# Designing a nanobody against a fungal GSKIP domain

A phenylalanine, set between leucines on a helix, marks the site where the starting nanobody meets its target, a GSKIP domain-containing protein from Hymenochaetales. All structures and outcomes here are computed, with each effect inferred from a modelled interface rather than measured.

Target sequence: MSSPSSRNSPTFFRDELKRALEEQTFGIASYTLGHSTAFEASARVTLLEGVEVDIILSIRGFQALHSSSSSTSTSIGSTSSTVSVDPDAYFETVDTLLQHLSPLYAAKRTETLFAKLMA

Starting nanobody: QVQLVESGGGLVQAGGSLRLSCAASGSISNILVAGWYRQAPGKQRELVATIIDNGITKYADSVKGRFTISRDNAKNTVYLQMNSLKPEDTAVYYCRHYSQRLSDDDDYWGQGTQVTVSS

The two are predicted to dock like this:
């Protein structure tokens, strides 16, 4: 058994984040890779809800942060938007993060998985 | 090579119960969705129960209320509890696991286990 990505690559986190988000295109509007280092990578993700979030992958796992531009929300300390972001939560996979973050993602994922067995 | 192995089939009288198990004999990627199908002689294979990795289930109308699909995440094993069995449930039962992670796009099928329900 061999890892599909080089575990000693200086682009390891960028490549893993890209690969993980490419698998999620059924359930997000779009993503754009951002800054990366040997220790972490980021992407800006537009959710189906229309909200932008930054997703960060590091040795600690996947986390979501409000996009710096979306921090101008007038709902300070409120979850009045359809998306609630906990910056202290880390997830082992991007799909579990997106399921927590985005109700539309979760619904779409459920539909997609059931459809796999109907073929 | 990964192999799914069904067990628990056999002969049972109408009204009885059986519990089918589906276990992987090798290492497989994370199972996203699993299901049980059945095929009686001369009939098309039909999907009778589905479970996704977050535990949501779906059933064919013909088995709803009588069959329960479940999984043991620690063992990567999927079960089908069949209660109130009827002669029309007689079929070869197949399990299927589908994984979708990075470049792993394989689905896996078992070889089948016979269930025979006598009147």
């Amino acid at each position: 058994m061999s890892s599909p990505s080089s575990r000693n690559s200086p682009t390891f986190f960028r490549d893993e984040l890209k690969r993980a988000l490419e698998e999620q295109t059924f359930g997000i509007a779009s993503y754009t890779l951002g800054h990366s280092t040997a220790f972490e990578a980021s992407a800006r993700v537009t959710l189906l809800e229309g909200v932008e979030v930054d997703i960060i992958l590091s040795i600690r796992g996947f986390q979501a942060l409000h996009s710096s531009s979306s921090s101008t929300s007038t709902s300070i300390g409120s979850t009045s938007s359809t998306v609630s972001v906990d910056p202290d939560a880390y997830f082992e996979t991007v799909d579990t993060l997106l399921q927590h973050l985005s109700p539309l993602y979760a619904a779409k994922r459920t539909e997609t998985l059931f459809a796999k067995l109907m073929a | 090579q990964v192999q799914l192995v069904e067990s628990g089939g056999g002969l049972v009288q109408a009204g009885g119960s059986l519990r089918l198990s589906c276990a992987a004999s090798g290492s497989i990627s994370n199972i996203l969705v699993a299901g049980w199908y059945r095929q009686a002689p001369g009939k098309q294979r039909e999907l009778v129960a589905t479970i996704i990795d977050n535990g949501i289930t779906k059933y064919a109308d013909s088995v709803k209320g009588r069959f329960t699909i479940s999984r043991d995440n620690a063992k990567n094993t999927v079960y089908l509890q069949m209660n109130s069995l009827k002669p029309e449930d007689t079929a070869v039962y197949y399990c299927r696991h589908y994984s979708q992670r990075l470049s792993d796009d394989d689905d896996y099928w078992g070889q089948g286990t016979q269930v025979t329900v006598s009147s």

Numbering is sequential along each chain, not an antibody scheme. Initially, the binder's Leu32, Val33, Thr50, Ile52, Ile56 and Lys58 cover the target's Leu113, Phe114 and Leu117, while its Asp53 pairs with the target's Arg109. Swaps are always in the binder and are made on the parent, the best design so far.

## Design 1

Problem: What do Leu32Ile, Thr50Val, Ile52Val and Arg96Met do to the starting design?

Solution: They are predicted to weaken binding greatly. The original side chains together cover the target's Thr110, Leu113, Phe114 and Leu117. The new ones are all hydrophobic, yet no reliable pose emerges, so the cause cannot be traced. The parent stays.

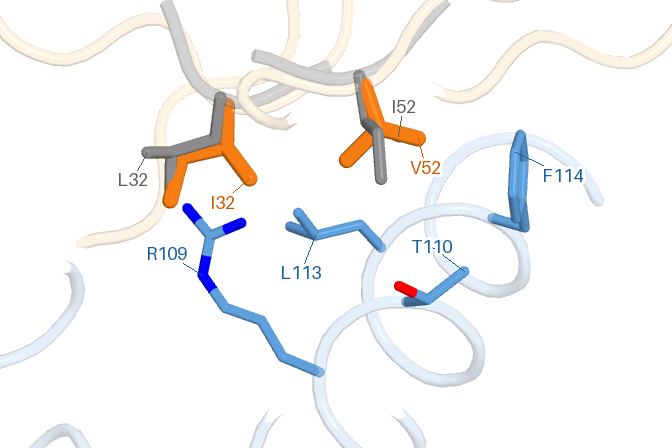
Ile52Val and Leu32Ile, overlaid on the parent's pose near the target's Leu113 and Phe114, with old side chains gray, new ones orange and target residues blue. Throughout, dashed lines are the polar contacts of just the one model drawn; the description keeps to bonds found in a majority of the models.

## Design 2

Problem: How does the binder fare with Asn30Arg, Thr50Leu and Gln100Lys?

Solution: The set is predicted to be beneficial and becomes the parent. Positions 30 and 100, previously unengaged, form salt bridges: Arg30 with the target's Asp95, despite its like-charged Arg109 nearby, and Lys100 with its Glu23. The longer, nonpolar Leu50 keeps the target's Phe114 and Leu117 and also reaches Met118. Both charge pairing and fuller packing may contribute.

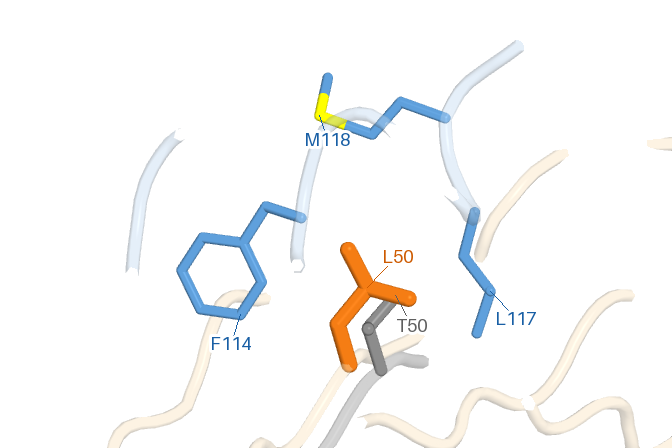
Thr50Leu beside the target's Phe114, Leu117 and Met118.

## Design 3

Problem: What follows from Ile52Gly, Lys58Arg and Tyr98Phe?

Solution: They are predicted to impair binding, and the parent stands. Ile52 rests against the target's Thr110, Leu113 and Phe114, whereas glycine only grazes Phe114. Arg58 loses the target's Met118, while Phe98 keeps Lys116 and adds Leu113. The gap at 52 plausibly outweighs that gain and others nearby.

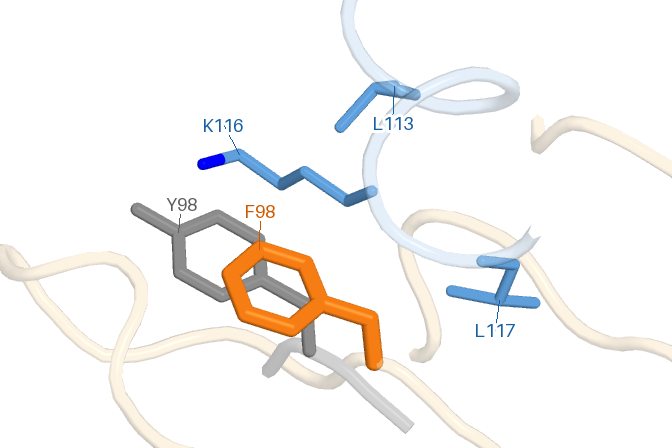
Tyr98Phe near the target's Leu113, Lys116 and Leu117.

## Design 4

Problem: What is the effect of Asn54Ile, Lys58Tyr, Arg101Phe and Asp106Asn?

Solution: They are predicted to strengthen binding, and all carry forward. Arg101 has no lasting contact, but Phe101 nestles among the target's Gln24, Phe26, Asp95, Arg109 and Leu113, its backbone hydrogen-bonding to Glu23 and Lys116. Burying this ring is the likeliest gain, though it is not tested alone. Tyr58 keeps the target's Phe114 and Met118, Ile54 gives up a hydrogen bond to its Gln99, and position 106 stays unengaged.

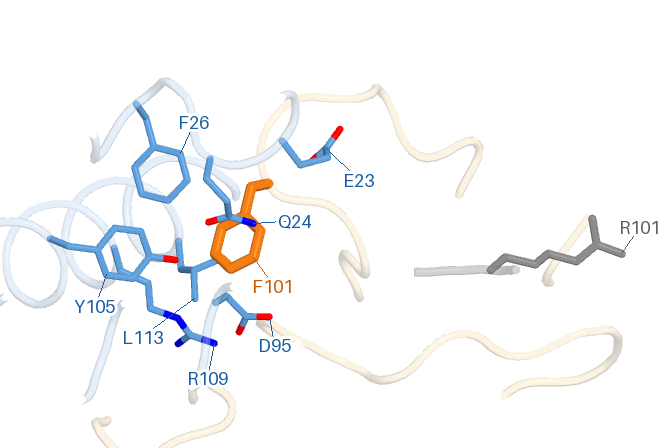
Arg101Phe among the target's Gln24, Phe26, Arg109 and Leu113, with the old binder overlaid on the new pose.

## Design 5

Problem: How do Ala34Met, Tyr58Asp, Phe101Val and Ser103Asp change things?

Solution: They are predicted to be strongly deleterious and are dropped. Val101 still meets the target's Phe26 and Leu113 but loses Gln24, Asp95 and the backbone bonds. Asp103 forfeits serine's hydrogen bonds to the target's Glu23, perhaps through repulsion. Asp58 loses the target's Met118, and Met34 loses alanine's faint touch on Leu117.

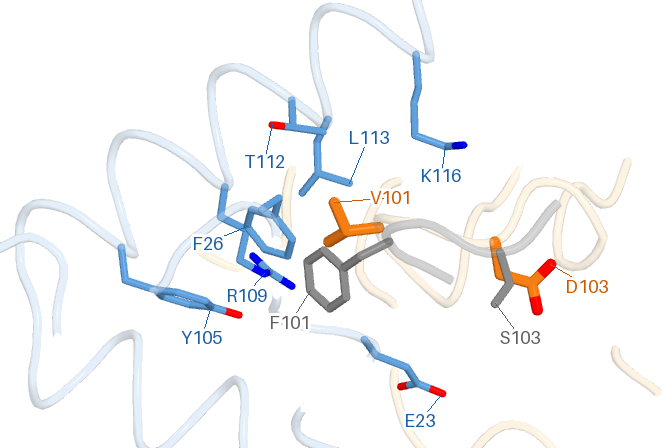
Phe101Val and Ser103Asp near the target's Glu23, Phe26 and Lys116.

## Design 6

Problem: What happens with Leu32Ile, Ile56Val, Phe101Leu and Leu102Ser?

Solution: Binding is predicted to weaken sharply, so the parent remains. Ile32 and Val56 keep the target's Leu113 and Phe114 respectively, which points toward CDR3. There, Leu101 loses the target's Gln24, Asp95 and Arg109, and Ser102 merely brushes Glu23, where leucine bonds through its backbone and also covers Phe26.

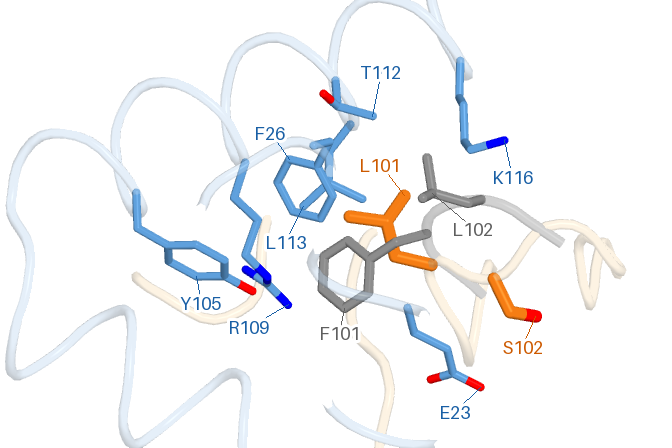
Phe101Leu and Leu102Ser near the target's Glu23, Phe26 and Leu113.

## Design 7

Problem: What comes of Arg30His, Ile56Thr and Arg96Leu?

Solution: They are predicted to impair binding severely and are discarded. His30 trades the salt bridge with the target's Asp95 for contacts with Glu92 and Thr96. Thr56 and Leu96 keep the target's Phe114 and Leu117, but the pose shifts and the binder's Leu32 leaves Leu113. The lost charge pair may have helped position the binder.

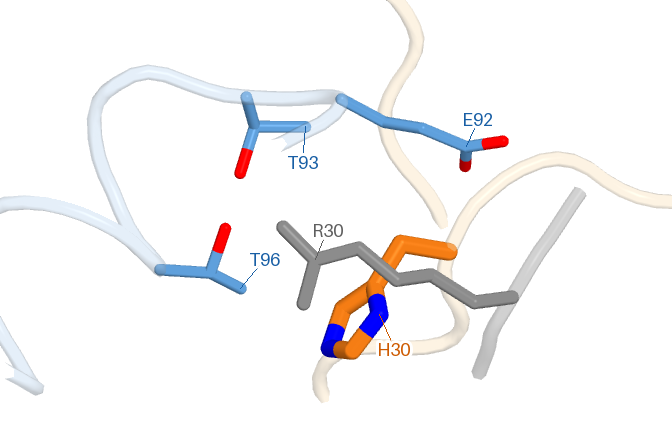
Arg30His near the target's Glu92, Thr93 and Thr96, with the old binder overlaid on the new pose.

## Design 8

Problem: Where do Ser29Pro, Ala34Ser, Tyr98Ala and Asp107Glu lead?

Solution: They are predicted to improve binding, giving a new parent. Glu107 forms a salt bridge with the target's Lys116, which the shorter aspartate does not reach. Ala98 keeps Lys116 but loses the target's Leu117, and removing the ring may make room for that bridge. Position 29 stays off the target and position 34 still skims Leu117, so contacts say little about either.

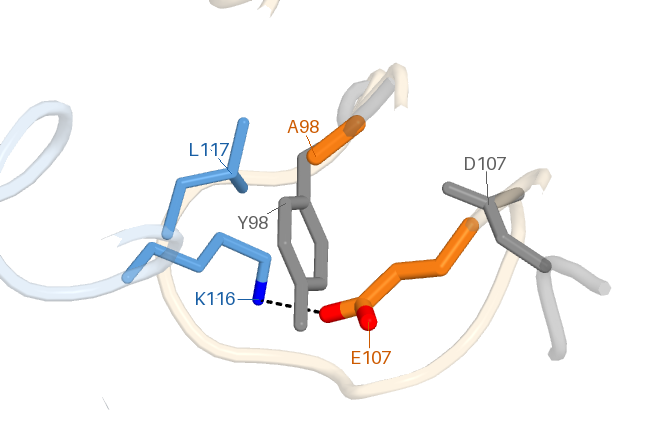
Tyr98Ala and Asp107Glu beside the target's Lys116 and Leu117.

## Design 9

Problem: How does the parent respond to Arg30Ser, Leu50Tyr and Phe101Leu?

Solution: The swaps are predicted to be highly deleterious and are not kept. No dependable pose forms. Serine cannot make a salt bridge with the target's Asp95, tyrosine may crowd its Phe114 and Leu117, and leucine lacks the ring that meets its Phe26, but these explanations remain conjecture.

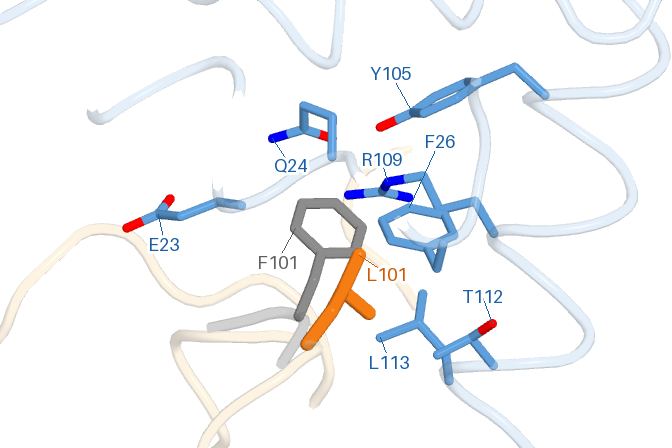
Phe101Leu near the target's Phe26, Arg109 and Leu113.

## Design 10

Problem: What do Leu50Met, Ser103Gly and Asp104Glu bring?

Solution: They are predicted to be neutral, and the parent is retained. Met50 covers the target's Phe114, Leu117 and Met118 just as leucine does. Gly103 keeps a backbone bond to the target's Lys116, while Glu104 loses a marginal contact with it. CDR3's backbone bonds to the target's Glu23 disappear, suggesting they are not essential.

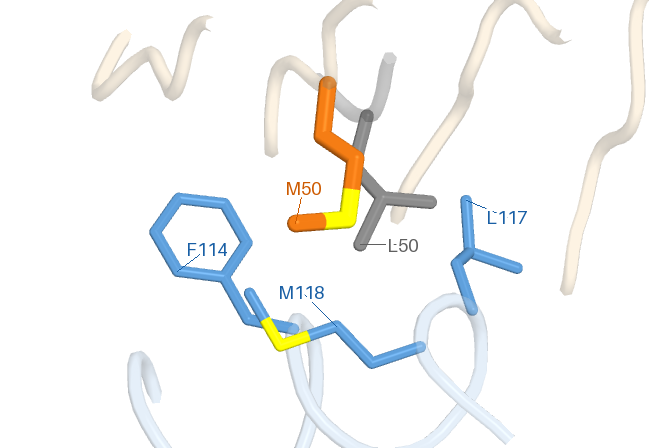
Leu50Met against the target's Phe114, Leu117 and Met118.

## Design 11

Problem: What results from Leu50Thr, Phe101Arg and Leu102Gly?

Solution: They are predicted to weaken binding markedly, leaving the parent in place. Arg101 and Gly102 both disengage, abandoning the target's Glu23 and Phe26, and Thr50 falls short of its Met118. A new salt bridge from the binder's Asp105 to the target's Lys116 apparently cannot replace that packing.

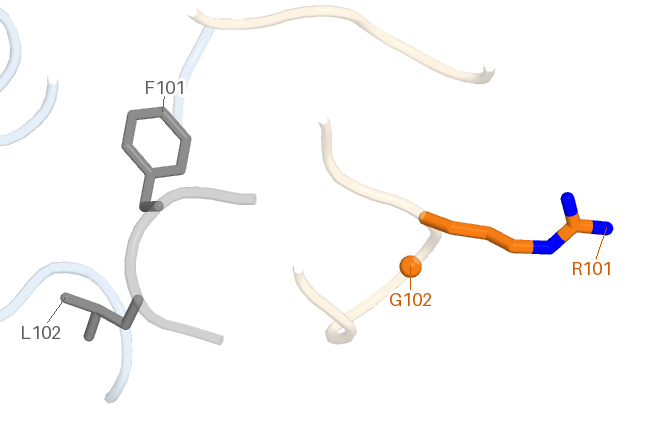
Phe101Arg and Leu102Gly, with the old binder overlaid on the new pose and no target residue near enough to draw.

## Design 12

Problem: What is expected of Arg30Pro, Thr57Met, Phe101Ala and Ser103Glu?

Solution: The set is predicted to be very deleterious and is rejected. The pose is too uncertain to read. In the parent, Thr57 only grazes the target's Phe114, so likelier causes are the lost arginine beside its Asp95, the missing ring beside its Phe26, or a new acid near its Glu23.

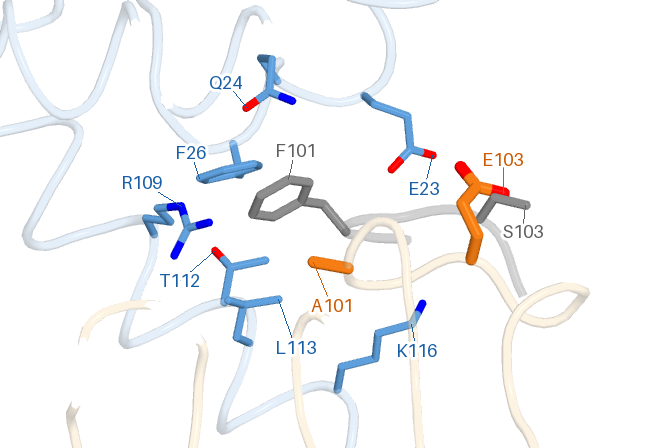
Phe101Ala and Ser103Glu, overlaid on the parent's pose near the target's Glu23, Phe26 and Lys116.

## Design 13

Problem: How do Leu50Thr, Tyr58Glu, Phe101Arg and Glu107Asp play out?

Solution: They are predicted to impair binding greatly, and none is kept. Thr50 and Glu58 both lose the target's Met118, and Asp107 loses the bridge to its Lys116. Arg101 leaves the ring's pocket to lie against the target's Glu23, near the like-charged Arg19. The losses probably add up.

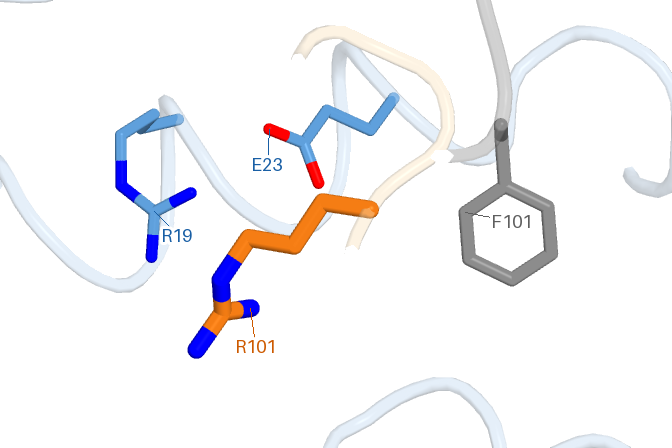
Phe101Arg near the target's Arg19 and Glu23, with the old binder overlaid on the new pose.

## Design 14

Problem: What changes with Arg30Asn, Leu50Val and Ser103Val?

Solution: Binding is predicted to weaken, so the parent holds. Asn30 loses the target's Thr93 and Asp95, and the shorter Val50 misses its Met118. Val103 keeps the backbone bond to the target's Lys116 but not to Glu23. Since Design 10 tolerates losing that bond, positions 30 and 50 are the stronger suspects.

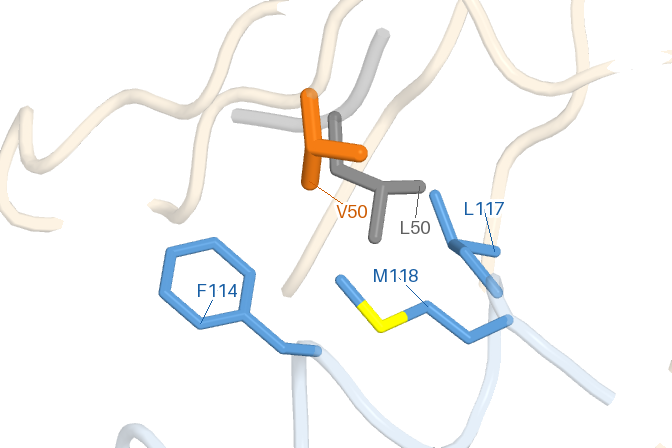
Leu50Val beside the target's Phe114, Leu117 and Met118.

## Design 15

Problem: What do Leu32Ala, Ser34Arg, Asp53Ile and Phe101Met amount to?

Solution: They are predicted to be severely deleterious and are set aside. No credible pose remains to explain why. The swaps remove the leucine against the target's Leu113, the acid paired with its Arg109 and the ring beside its Phe26, and put a bulky charge near its Leu117.

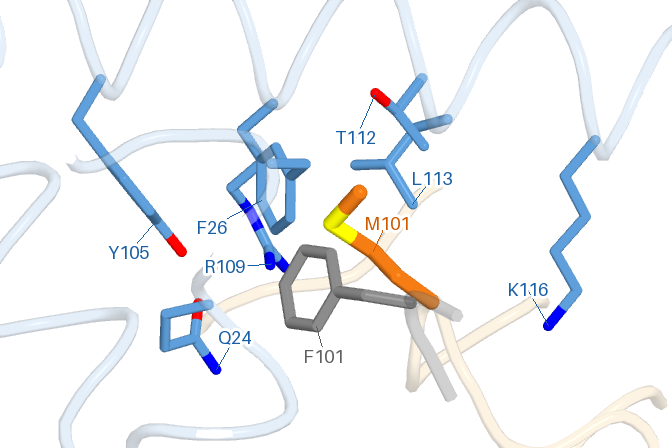
Phe101Met near the target's Phe26, Arg109 and Leu113.

## Design 16

Problem: What is the outcome of Val33Phe, Gly35Val, Ile52Tyr and Phe101Met?

Solution: They are predicted to weaken binding drastically, and the parent stays. Positions 33, 35 and 52 face the target's helix around Leu113, Phe114 and Leu117, where larger side chains may not fit. With the pose unresolved, crowding cannot be separated from losing the ring at 101.

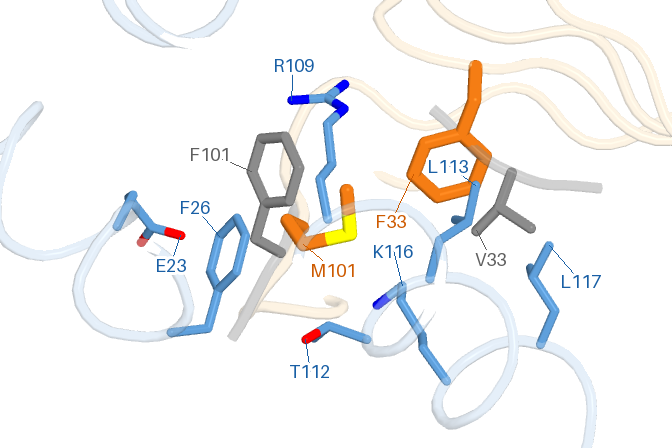
Phe101Met and Val33Phe near the target's Phe26, Leu113 and Leu117.

## Design 17

Problem: How does the binder do with Tyr58Met, Arg96Asp and Phe101Ser?

Solution: The swaps are predicted to impair binding heavily and are not adopted. The model finds no trustworthy pose. Plausibly, serine leaves the pocket by the target's Phe26 empty and aspartate suits its Leu117 less than arginine's long chain does. Methionine's effect beside the target's Phe114 and Met118 is unknown.

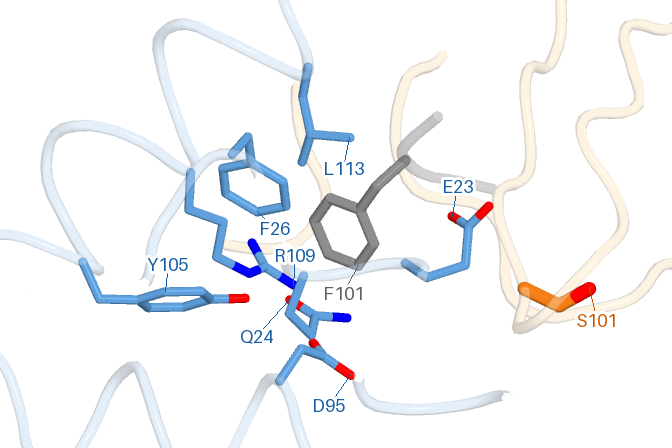
Phe101Ser, overlaid on the parent's pose near the target's Gln24, Phe26, Arg109 and Leu113.

## What the target favors

Design 8, which includes the swaps of Designs 2 and 4, is the best overall. Its modelled interface is confident, and it is predicted to bind far more strongly than the starting nanobody.

Final sequence: QVQLVESGGGLVQAGGSLRLSCAASGSIPRILVSGWYRQAPGKQRELVALIIDIGITYYADSVKGRFTISRDNAKNTVYLQMNSLKPEDTAVYYCRHASKFLSDDNEYWGQGTQVTVSS

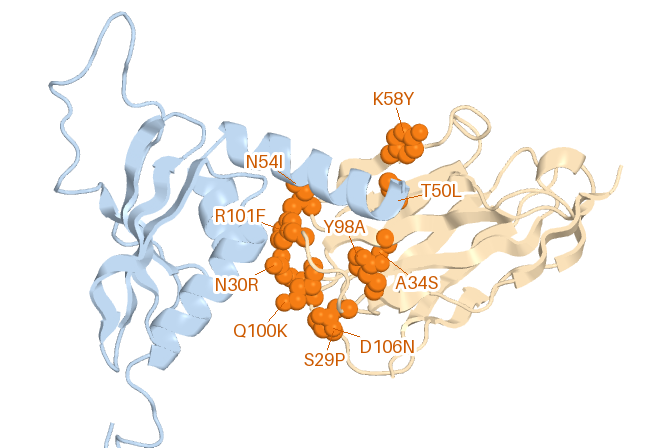
The final complex, with the target pale blue, the binder pale orange and side chains that differ from the start as orange spheres.

Because swaps come in groups, each position's role is an inference. The predictions favor hydrophobic cover over the target's Leu113, Phe114, Leu117 and Met118: binder Leu32, Val33 and Ile52, leucine or methionine at 50, and Tyr58. They also favor Phe101 in the pocket formed by the target's Gln24, Phe26, Asp95, Arg109 and Leu113, with Leu102 alongside. Every design that replaces this ring fares far worse.

Around that core, the predictions favor complementary charges: binder Arg30 for the target's Asp95, Asp53 for Arg109, and Glu107 for Lys116, accompanied by a small residue at 98. They disfavor designs that shrink binder positions 50, 52 or 102, put acids at 58 or 103, or add bulky rings at 33, 50 or 52.